Side-chain changes in an antibody Fv against a ModE-family regulator

The binder covered a largely helical face of a putative ModE-family transcriptional regulator from Desulfonatronovibrionaceae, along with neighbouring strands and loops. This surface combined a tryptophan and other hydrophobic side chains with several charged ones. Nothing was tested in the lab: the structures and all effects on binding were model predictions.

Target sequence: MKSKYDVGLSVWLHTGSETIFCQGRALLLEGIEEHGSLRQAAKSLGMSYRAAWGKLKKTQDILGIDLVVLSGEQPRRYELTSRAREILNAFNSWRNRMKTIAGKEARELQELFKGAGPEK

Starting heavy and light chains: VH: EVQLVESGGGLVQPGGSLRLSCAASGYFLSIYTINWVRQAPGKGLEWVGWISTRSGETTYAADFKRRFTFSLDTSKSTAYLQMNSLRAEDTAVYYCAKAESVGAIITSLFDVWGQGTLVTVSS VL: DIQLTQSPSSLSASVGDRVTITCSASQDVYDSLNWYQQKPGKAPKVLIYFADALQSGVPSRFSGSGSGTDFTLTISSLQPEDFATYYCQQTESYPFTFGQGTKVEIK

Computed backbone of the complex, before any changes:
Amino acid sequence: MKSKYDVGLSVWLHTGSETIFCQGRALLLEGIEEHGSLRQAAKSLGMSYRAAWGKLKKTQDILGIDLVVLSGEQPRRYELTSRAREILNAFNSWRNRMKTIAGKEARELQELFKGAGPEK
Amino acid sequence: EVQLVESGGGLVQPGGSLRLSCAASGYFLSIYTINWVRQAPGKGLEWVGWISTRSGETTYAADFKRRFTFSLDTSKSTAYLQMNSLRAEDTAVYYCAKAESVGAIITSLFDVWGQGTLVTVSS
Amino acid sequence: DIQLTQSPSSLSASVGDRVTITCSASQDVYDSLNWYQQKPGKAPKVLIYFADALQSGVPSRFSGSGSGTDFTLTISSLQPEDFATYYCQQTESYPFTFGQGTKVEIK
């Protein structure tokens, strides 16, 4: 089933030099769903609130969409918009499929490392 | 660049009503929220609330939510502040301002302000 | 509600002076604290946001510092056009609130 060595993959969408959406922003959106708070989502990722805010602001402005809404009455908490949730789910699905493909395509490279083993 | 222009201020008697307008230049939906801020003569700034230009969702400071109502006319790129049951203490210059925000609700700063419109409530 | 208290309420200074204005919050606002300048008869204009970030087009003689509950606006060398009232604002929690203002007058 698995080789001794796993494949890592970083994927992201951009326009020119501007990042539109990436795993870091996906993790921020997931954190908002979990904590109901951008401040807590950022803290859980070891990211400053200002940096987290700026990243989501950039995605929002490039795409022209709303990412979050207030929900609940007491306490009120932040939740993802339907559109943000669609984007998040599509990105995660795409990333997972690409990671599977990358794993299959890395077989020749993994065979070159067969028998090498991790250091102690 | 977005520009905001308020209008509709004037003299009104106590108990009266008045509707202020905030007309926006540029793409209205890119504004996200229009915030209303007032300033009584010789006094500081007081936040009244905001309306989302995209959803029409509103948030009011507690003192205003019974007497003041926000609305939009997106075809005219205009937000409105309807003020009812006006009192002498409502005399102020009323500003509208655009906020930099993530969605309607995670606000950083008010980066564009109109010039203000004066409301005077007096017998 | 979060109260913001500015100090001093007014000051007089000469062109070239270093001016410092403070803002104290009644609760933790983290770095969600802005500074605005308002000249007579005009709308406020943002100078500083997120406590210390300089807004585009604002002269570098303006700077902000602080976090949590205690914040400072500094004008390193006062210019004639800096004669104005300055306000801090928090955007951490509703209702958004402003300080009472600091009037800067030229001697």
């Amino acid at each position: 089933m698995k080789s001794k060595y796993d494949v890592g993959l970083s994927v992201w969408l951009h326009t020119g030099s501007e990042t539109i959406f990436c795993q870091g922003r996906a993790l921020l959106l997931e954190g908002i769903e979990e904590h109901g708070s951008l401040r807590q989502a950022a803290k859980s990722l070891g990211m400053s609130y200002r940096a987290a805010w700026g990243k989501l602001k950039k995605t929002q402005d490039i795409l022209g969409i709303d990412l979050v809404v207030l929900s609940g009455e007491q306490p009120r908490r932040y939740e993802l918009t339907s559109r943000a949730r669609e984007i998040l789910n599509a990105f995660n699905s795409w990333r997972n499929r690409m990671k599977t493909i990358a794993g299959k395509e890395a077989r020749e490279l993994q065979e070159l490392f067969k028998g090498a083993g991790p250091e102690k | 660049e977005v520009q905001l222009v308020e209008s509709g201020g004037g003299l009104v008697q106590p108990g009266g009503s008045l509707r202020l307008s905030c007309a926006a230049s540029g793409y209205f939906l890119s504004i996200y929220t229009i915030n209303w801020v007032r300033q009584a003569p010789g006094k500081g700034l007081e936040w009244v609330g905001w309306i989302s230009t995209r959803s029409g969702e509103t948030t009011y400071a507690a003192d205003f939510k019974r007497r003041f109502t926000f609305s939009l006319d997106t075809s005219k790129s205009t937000a409105y502040l309807q003020m009812n049951s006006l009192r002498a203490e409502d005399t102020a210059v009323y500003y509208c301002a655009k906020a930099e925000s993530v969605g309607a609700i995670i606000t950083s700063l008010f980066d564009v302000w109109g010039q203000g419109t004066l409301v005077t409530v007096s017998s | 509600d979060i109260q913001l208290t500015q100090s001093p309420s007014s000051l007089s200074a000469s062109v070239g002076d270093r001016v410092t204005i403070t803002c104290s919050a009644s609760q933790d606002v983290y770095d969600s604290l802005n500074w605005y300048q308002q000249k007579p008869g005009k709308a406020p204009k943002v100078l500083i946001y997120f406590a210390d970030a300089l807004q585009s087009g604002v002269p570098s003689r303006f700077s902000g510092s602080g976090s949590g509950t205690d914040f400072t606006l500094t004008i390193s060398s006062l210019q004639p056009e800096d004669f104005a009232t300055y306000y801090c604002q928090q955007t951490e929690s509703y209702p958004f609130t402003f300080g009472q203002g600091t009037k800067v007058e030229i001697k």

Numbering runs sequentially along each chain, not by an antibody scheme. At the start, the heavy CDR3 loop lay across target Leu38, Trp53, Leu56, Val68 and Tyr78, while the light chain met target Arg39, Tyr49 and Arg50. Each candidate was built on and compared with the best design so far, called the reference.

The first candidate combined heavy Gly103→Asp, heavy Ser108→Asn and light Ser32→Ala: probably a much worse binder. Heavy Gly103 had made a backbone hydrogen bond to target Gln60, heavy Ser108 had rested against target Trp53, and light Ser32 had hydrogen-bonded to target Arg39. The candidate could not be placed reliably on the target. Replacing glycine may have crowded the loop, but none of the changes was tested alone.

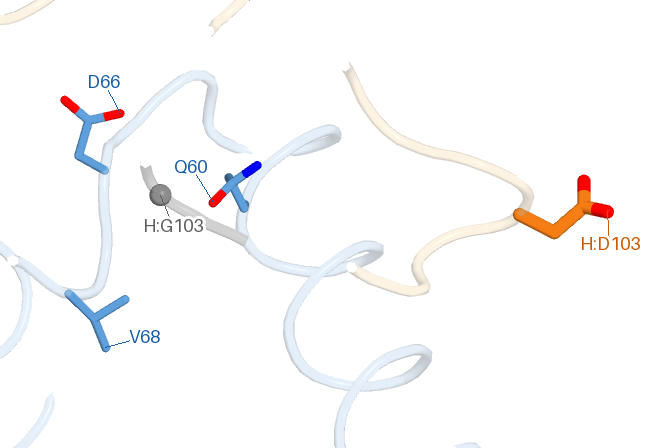
Heavy Gly103→Asp laid onto the reference pose near target Gln60, Asp66 and Val68, with the old residue gray, the new one orange and the target blue. In every panel, a dashed line is a polar contact in that particular model; the description keeps to bonds found in a majority of the models.

With heavy Thr107→Val, heavy Ser108→Leu and light Ser32→Val, the binder was predicted to hold the target more firmly. Heavy 107 made no lasting contact in either form. Heavy Leu108 lay against target Trp53 as serine had, and light Val32 traded the hydrogen bond to target Arg39 for packing on target Tyr49. Nonpolar side chains plausibly suited those aromatic rings better. The gain came despite heavy Tyr32 and Arg54 losing hydrogen bonds to the target backbone, and the latter also losing its salt bridge to target Asp66. All three changes entered the reference.

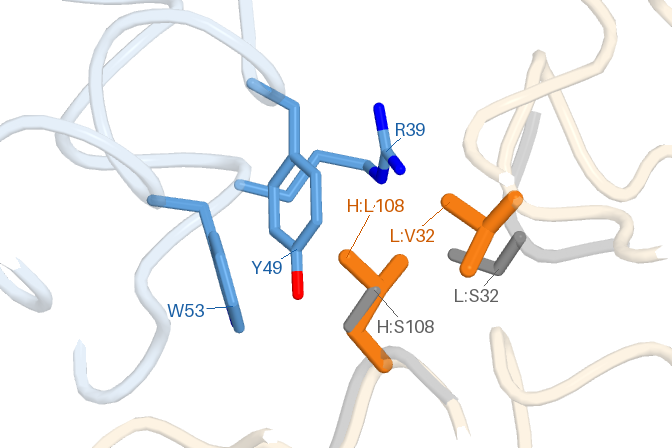
Light Ser32→Val and heavy Ser108→Leu, with target Arg39, Tyr49 and Trp53.

Once heavy Arg54→Asn and Val102→Phe were made, binding was likely to be poorer. Heavy Asn54 hydrogen-bonded to target Asp66, which arginine had only grazed. Heavy Val102 had packed against target Trp53, Leu56 and Lys57; phenylalanine kept the first two and reached target Gln60, Leu67 and Val68. Meanwhile heavy Ile105 and Ile106 both lost target Val68, suggesting that the ring gained its contacts at its neighbours' expense.

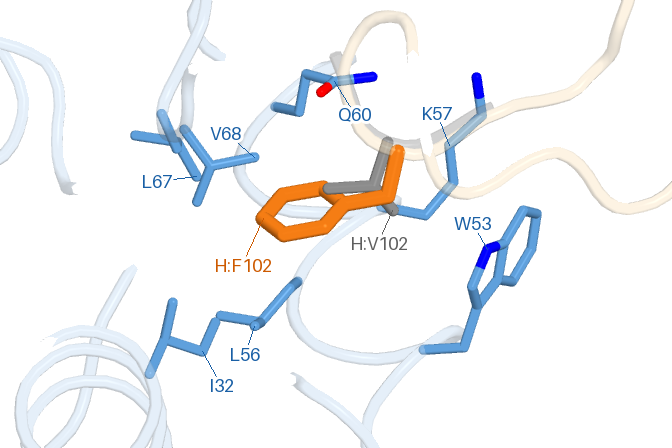
Heavy Val102→Phe among target Trp53, Leu56, Lys57, Gln60, Leu67 and Val68.

Heavy Glu100→Asp with Ile106→Arg was probably a far weaker binder. Heavy Asp100 preserved the salt bridge to target Lys57. Heavy Ile106, however, had packed against target Leu38, Val68 and Tyr78, with a backbone hydrogen bond to target Trp53. Arginine gave these up for a hydrogen bond to target Tyr78 and brought its positive charge close to target Arg39. Heavy Ile105 also lost target Val69 and Leu70. Lost hydrophobic packing and charge repulsion seemed the likeliest causes.

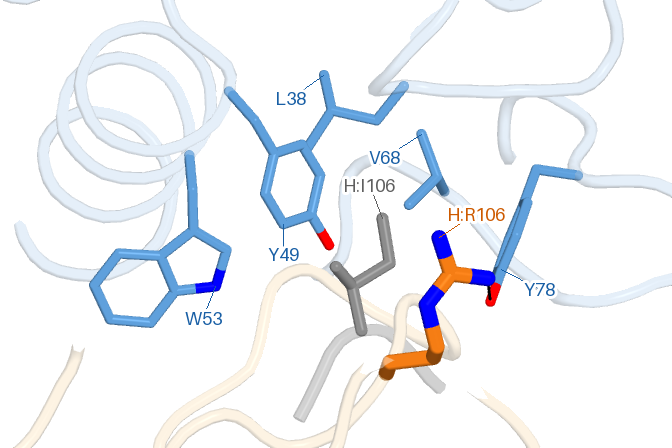
Heavy Ile106→Arg, with target Leu38, Tyr49, Trp53, Val68 and Tyr78.

With heavy Ser101→Trp, light Tyr30→Trp and light Asp52→Tyr, the predicted grip was much weaker. The original residues had supplied, respectively, a backbone hydrogen bond to target Gln60, packing on target Arg39 and a salt bridge to target Arg50. No dependable bound arrangement emerged. Tyrosine could not replace the charge pair, and the added bulk may have been hard to accommodate.

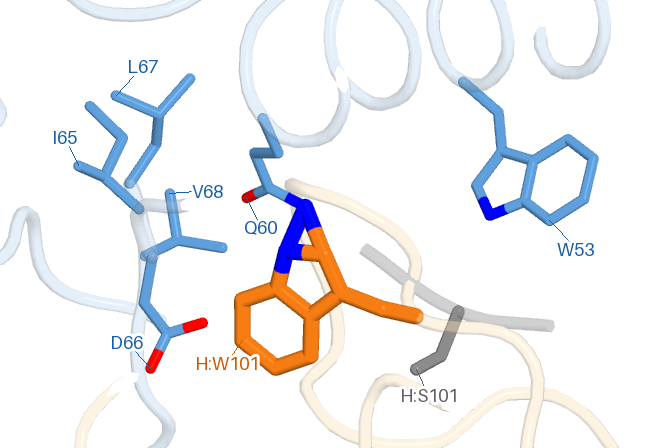
Heavy Ser101→Trp near target Trp53, Gln60, Asp66 and Val68.

After heavy Ser101→Leu and Ile106→Tyr, binding was expected to be far poorer. Both changes enlarged CDR3 residues, one whose backbone had bonded to target Gln60 and one that had packed against target Leu38, Val68 and Tyr78. The loop may no longer have fitted, though the placement was too uncertain to show how.

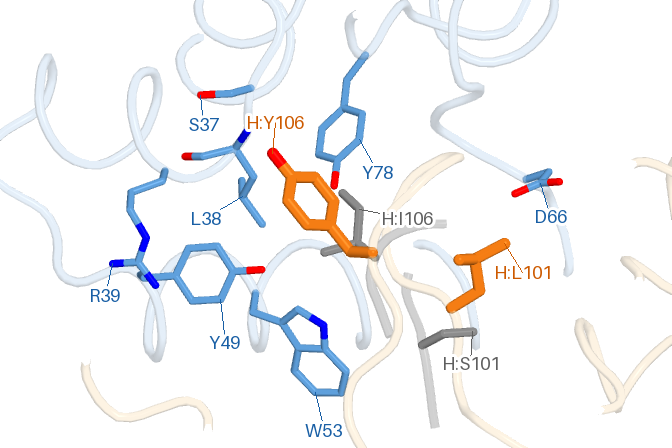
Heavy Ile106→Tyr and Ser101→Leu laid onto the reference pose, with target Leu38, Trp53, Asp66 and Tyr78.

Next came heavy Thr33→Ser and Glu57→Ala: probably a better binder. Heavy 33 had no stable contact before or after. Heavy Ala57 gave up glutamate's salt bridge to target Arg76, while heavy Arg54 regained its hydrogen bond to the backbone of target Gly64. An exposed salt bridge can be worth little because water competes for both charges, but the contacts did not clearly explain the gain. Both changes were carried into the reference.

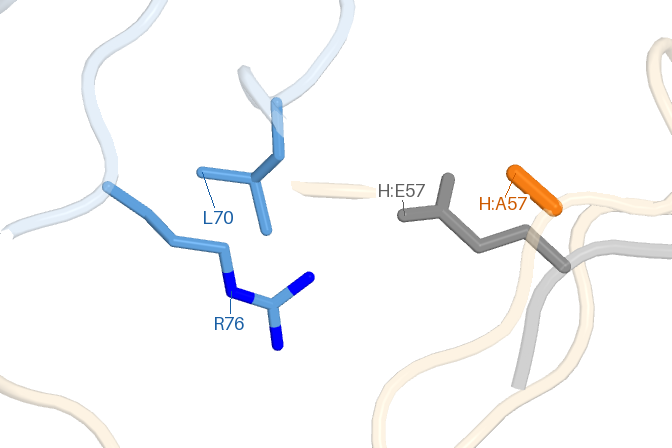
Heavy Glu57→Ala beside target Leu70 and Arg76.

With heavy Thr59→Gln, heavy Ser101→Thr and light Tyr30→Gln, the modelled hold on the target weakened. Yet all three positions kept their interactions: the hydrogen bond to target Arg76, the backbone bond to target Gln60 and packing on target Arg39, respectively. The contacts left this loss unexplained.

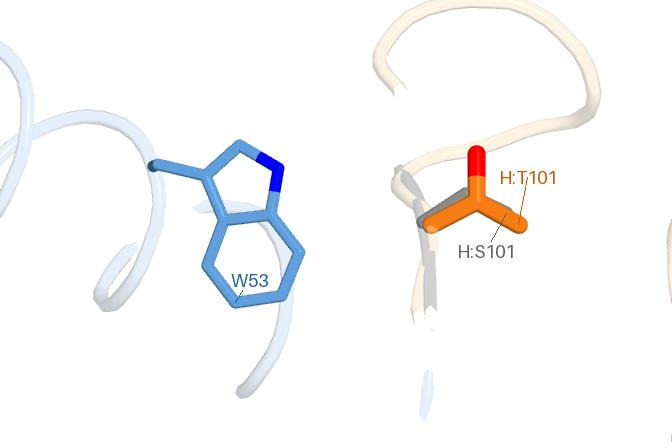
Heavy Ser101→Thr, with target Trp53.

When heavy Ser101→Asn, heavy Ile106→Gln and light Glu92→Asn were made, binding was likely to be much poorer. There was no trustworthy model of the complex. On chemical grounds, glutamine put a polar amide where isoleucine had met hydrophobic target side chains, and light Asn92 lacked the charge that had paired with target Arg39. Either could have hurt, as could the change at heavy 101.

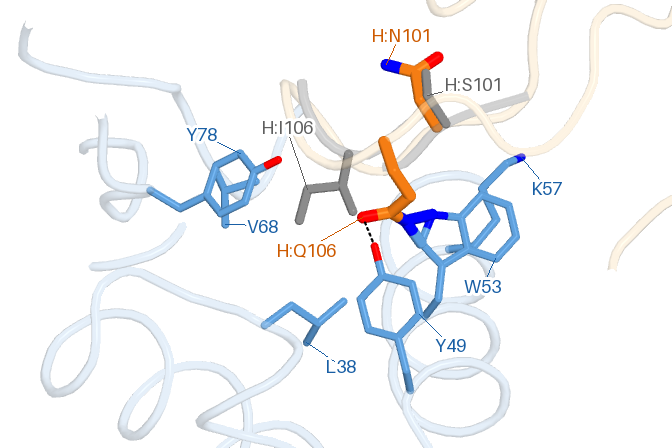
Heavy Ile106→Gln and Ser101→Asn, with target Leu38, Trp53, Lys57, Val68 and Tyr78.

Heavy Tyr32→Ala with light Tyr94→Arg probably made a worse binder. Heavy Tyr32 had packed against target Gln60, and light Tyr94 had brushed target Tyr78; neither replacement kept a consistent contact. Heavy Arg54 swapped its bond to target Gly64 for a salt bridge to target Asp66, which apparently did not make up for the missing rings.

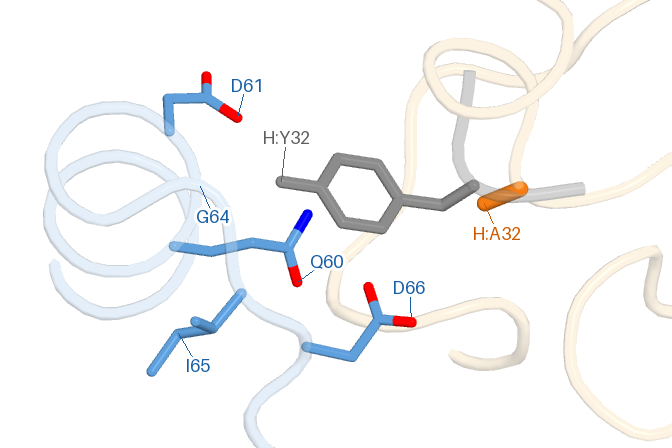
Heavy Tyr32→Ala near target Gln60, Asp61, Gly64 and Asp66.

With heavy Ser52→Arg, Arg54→Tyr and Ile106→Ser, the binder was predicted to hold on far less firmly. Heavy Arg52 turned a marginal contact with target Asp66 into a salt bridge, and heavy Tyr54 packed on that aspartate but lost the bond to target Gly64. Heavy Ser106 only skimmed target Trp53, Arg76 and Tyr78. Heavy Ile105 shifted from target Val69 and Leu70 to Leu38, and light Phe50 lost target Trp53. Serine was probably too small and polar to maintain the central packing.

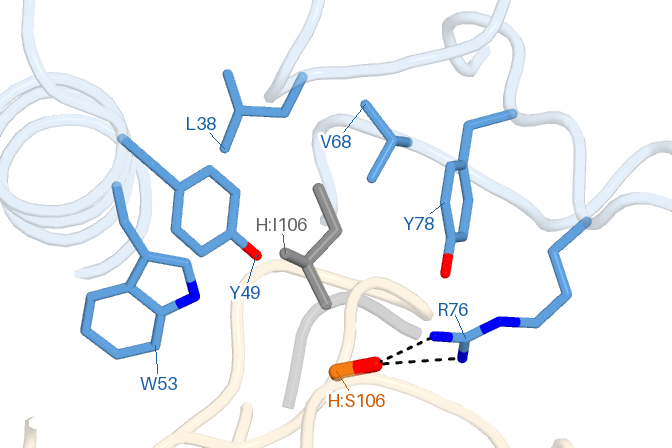
Heavy Ile106→Ser, with target Leu38, Trp53, Val68, Arg76 and Tyr78.

Given light Tyr30→Arg, Glu92→Asn and Tyr94→Phe, binding was expected to be much worse. Light Tyr30 and Glu92 had both engaged target Arg39, while light Tyr94 had scarcely reached target Tyr78. No convincing binding position was found. Adding a positive charge beside the target's arginine while removing its acidic partner was a plausible cause.

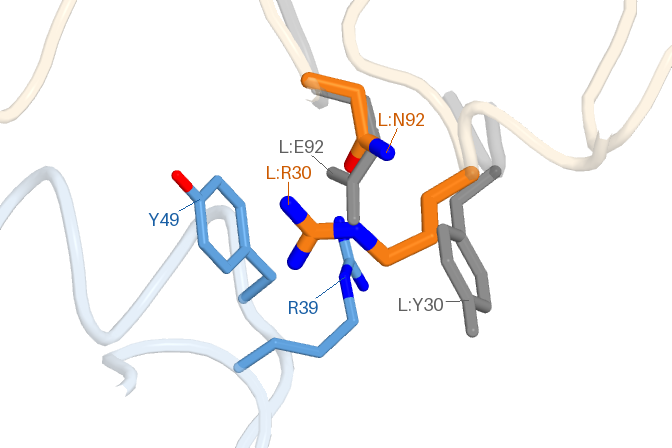
Light Tyr30→Arg and Glu92→Asn laid onto the reference pose beside target Arg39 and Tyr49.

Another candidate paired light Tyr30→Asn with Asp52→Leu: probably a weaker binder. Light Asn30 still lay against target Arg39, though without a ring to offer the arginine's flat, charged end. Light Leu52 lost the salt bridge to target Arg50 and found nothing in its place. Both losses may have contributed.

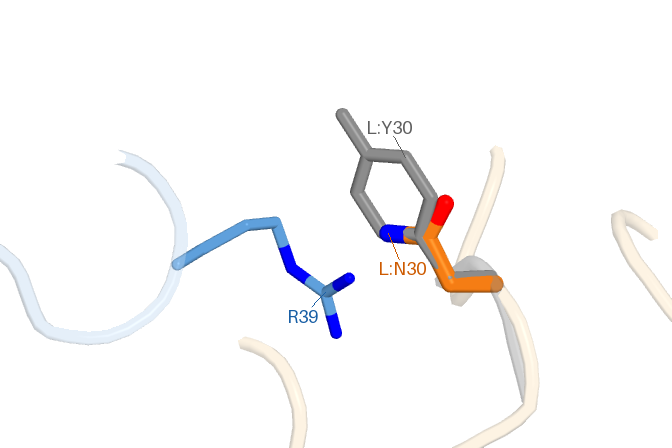
Light Tyr30→Asn next to target Arg39.

With heavy Tyr32→Leu and Glu100→Tyr, the computed grip was looser. Heavy Leu32 made only glancing contact with target Gln60 and Asp66, where tyrosine had packed on the glutamine. Heavy Tyr100 lay against target Trp53 and Lys57 but could not form glutamate's salt bridge to the lysine. Heavy Ser101 gained a backbone bond to that lysine, and heavy Arg54 again switched from target Gly64 to Asp66, apparently without offsetting the losses.

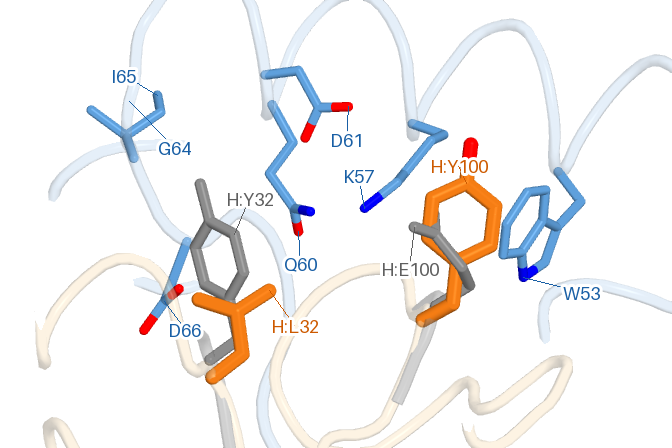
Heavy Tyr32→Leu and Glu100→Tyr, with target Trp53, Lys57, Gln60 and Asp66.

Once heavy Ser101→His, light Tyr30→Phe and light Asp52→Thr were made, binding was likely to be far poorer. The model could not settle on a placement. Phenylalanine preserved the ring that had met target Arg39, so suspicion fell more on the bulkier heavy 101, whose backbone had bonded to target Gln60, and on removing the charge opposite target Arg50.

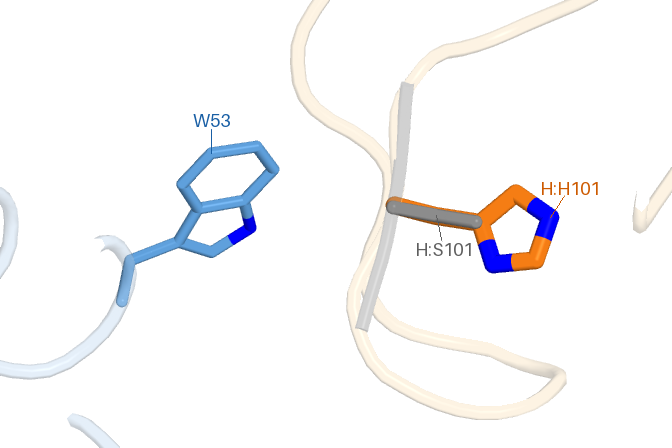
Heavy Ser101→His, with target Trp53.

Heavy Trp50→Met, heavy Ile106→Tyr and light Asp31→Thr together probably gave a much worse binder. Heavy 50 and light 31 lost faint contacts with target Leu70 and Arg50, respectively. Heavy Tyr106 kept isoleucine's contacts and added a hydrogen bond to the backbone of target Leu38. The contacts therefore did not account for so large a drop; a strained fit of the ring was one possibility.

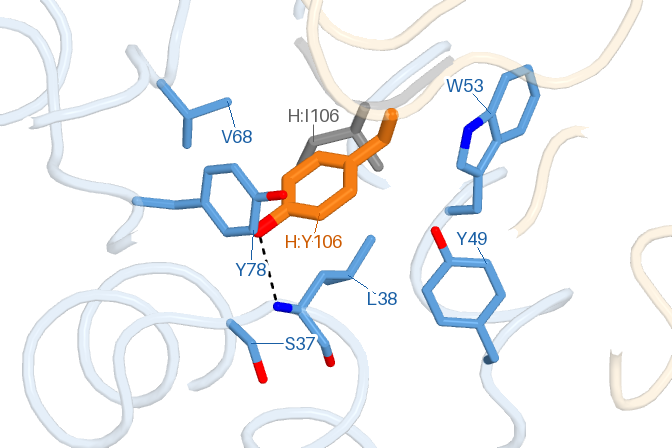
Heavy Ile106→Tyr among target Leu38, Tyr49, Trp53, Val68 and Tyr78.

The best design overall carried heavy Thr33→Ser, Glu57→Ala, Thr107→Val and Ser108→Leu, plus light Ser32→Val. It was predicted to bind far better than the starting design, with moderate confidence in the modelled interface.

Final heavy and light chains: VH: EVQLVESGGGLVQPGGSLRLSCAASGYFLSIYSINWVRQAPGKGLEWVGWISTRSGATTYAADFKRRFTFSLDTSKSTAYLQMNSLRAEDTAVYYCAKAESVGAIIVLLFDVWGQGTLVTVSS VL: DIQLTQSPSSLSASVGDRVTITCSASQDVYDVLNWYQQKPGKAPKVLIYFADALQSGVPSRFSGSGSGTDFTLTISSLQPEDFATYYCQQTESYPFTFGQGTKVEIK

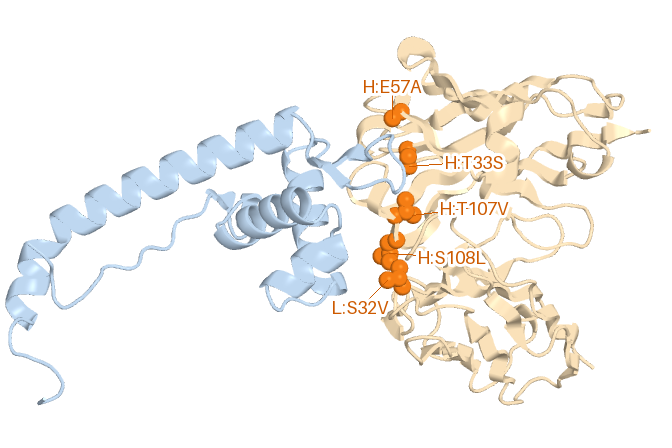
The final complex, with the target pale blue, the binder pale orange and side chains that differ from the start as orange spheres.

For this target, the predictions favored medium-sized aliphatic side chains at the centre: heavy Val102 and Leu108 against target Trp53, and heavy Ile105 and Ile106 against target Val68 and Tyr78. Light Val32 and Phe50 extended that packing over target Tyr49. Around it, they favored acids at heavy 100, light 52 and light 92, facing target Lys57, Arg50 and Arg39, and tyrosines at heavy 32 and light 30. Small heavy Ser101 and Gly103 supplied backbone bonds to target Gln60, whereas the salt bridge to target Arg76 was dispensable.

The predictions argued against extra bulk at heavy 101 to 103, charged, polar or aromatic replacements for heavy Ile106, and positive charge near target Arg39. Because every candidate combined changes, these preferences remained inferences about individual positions.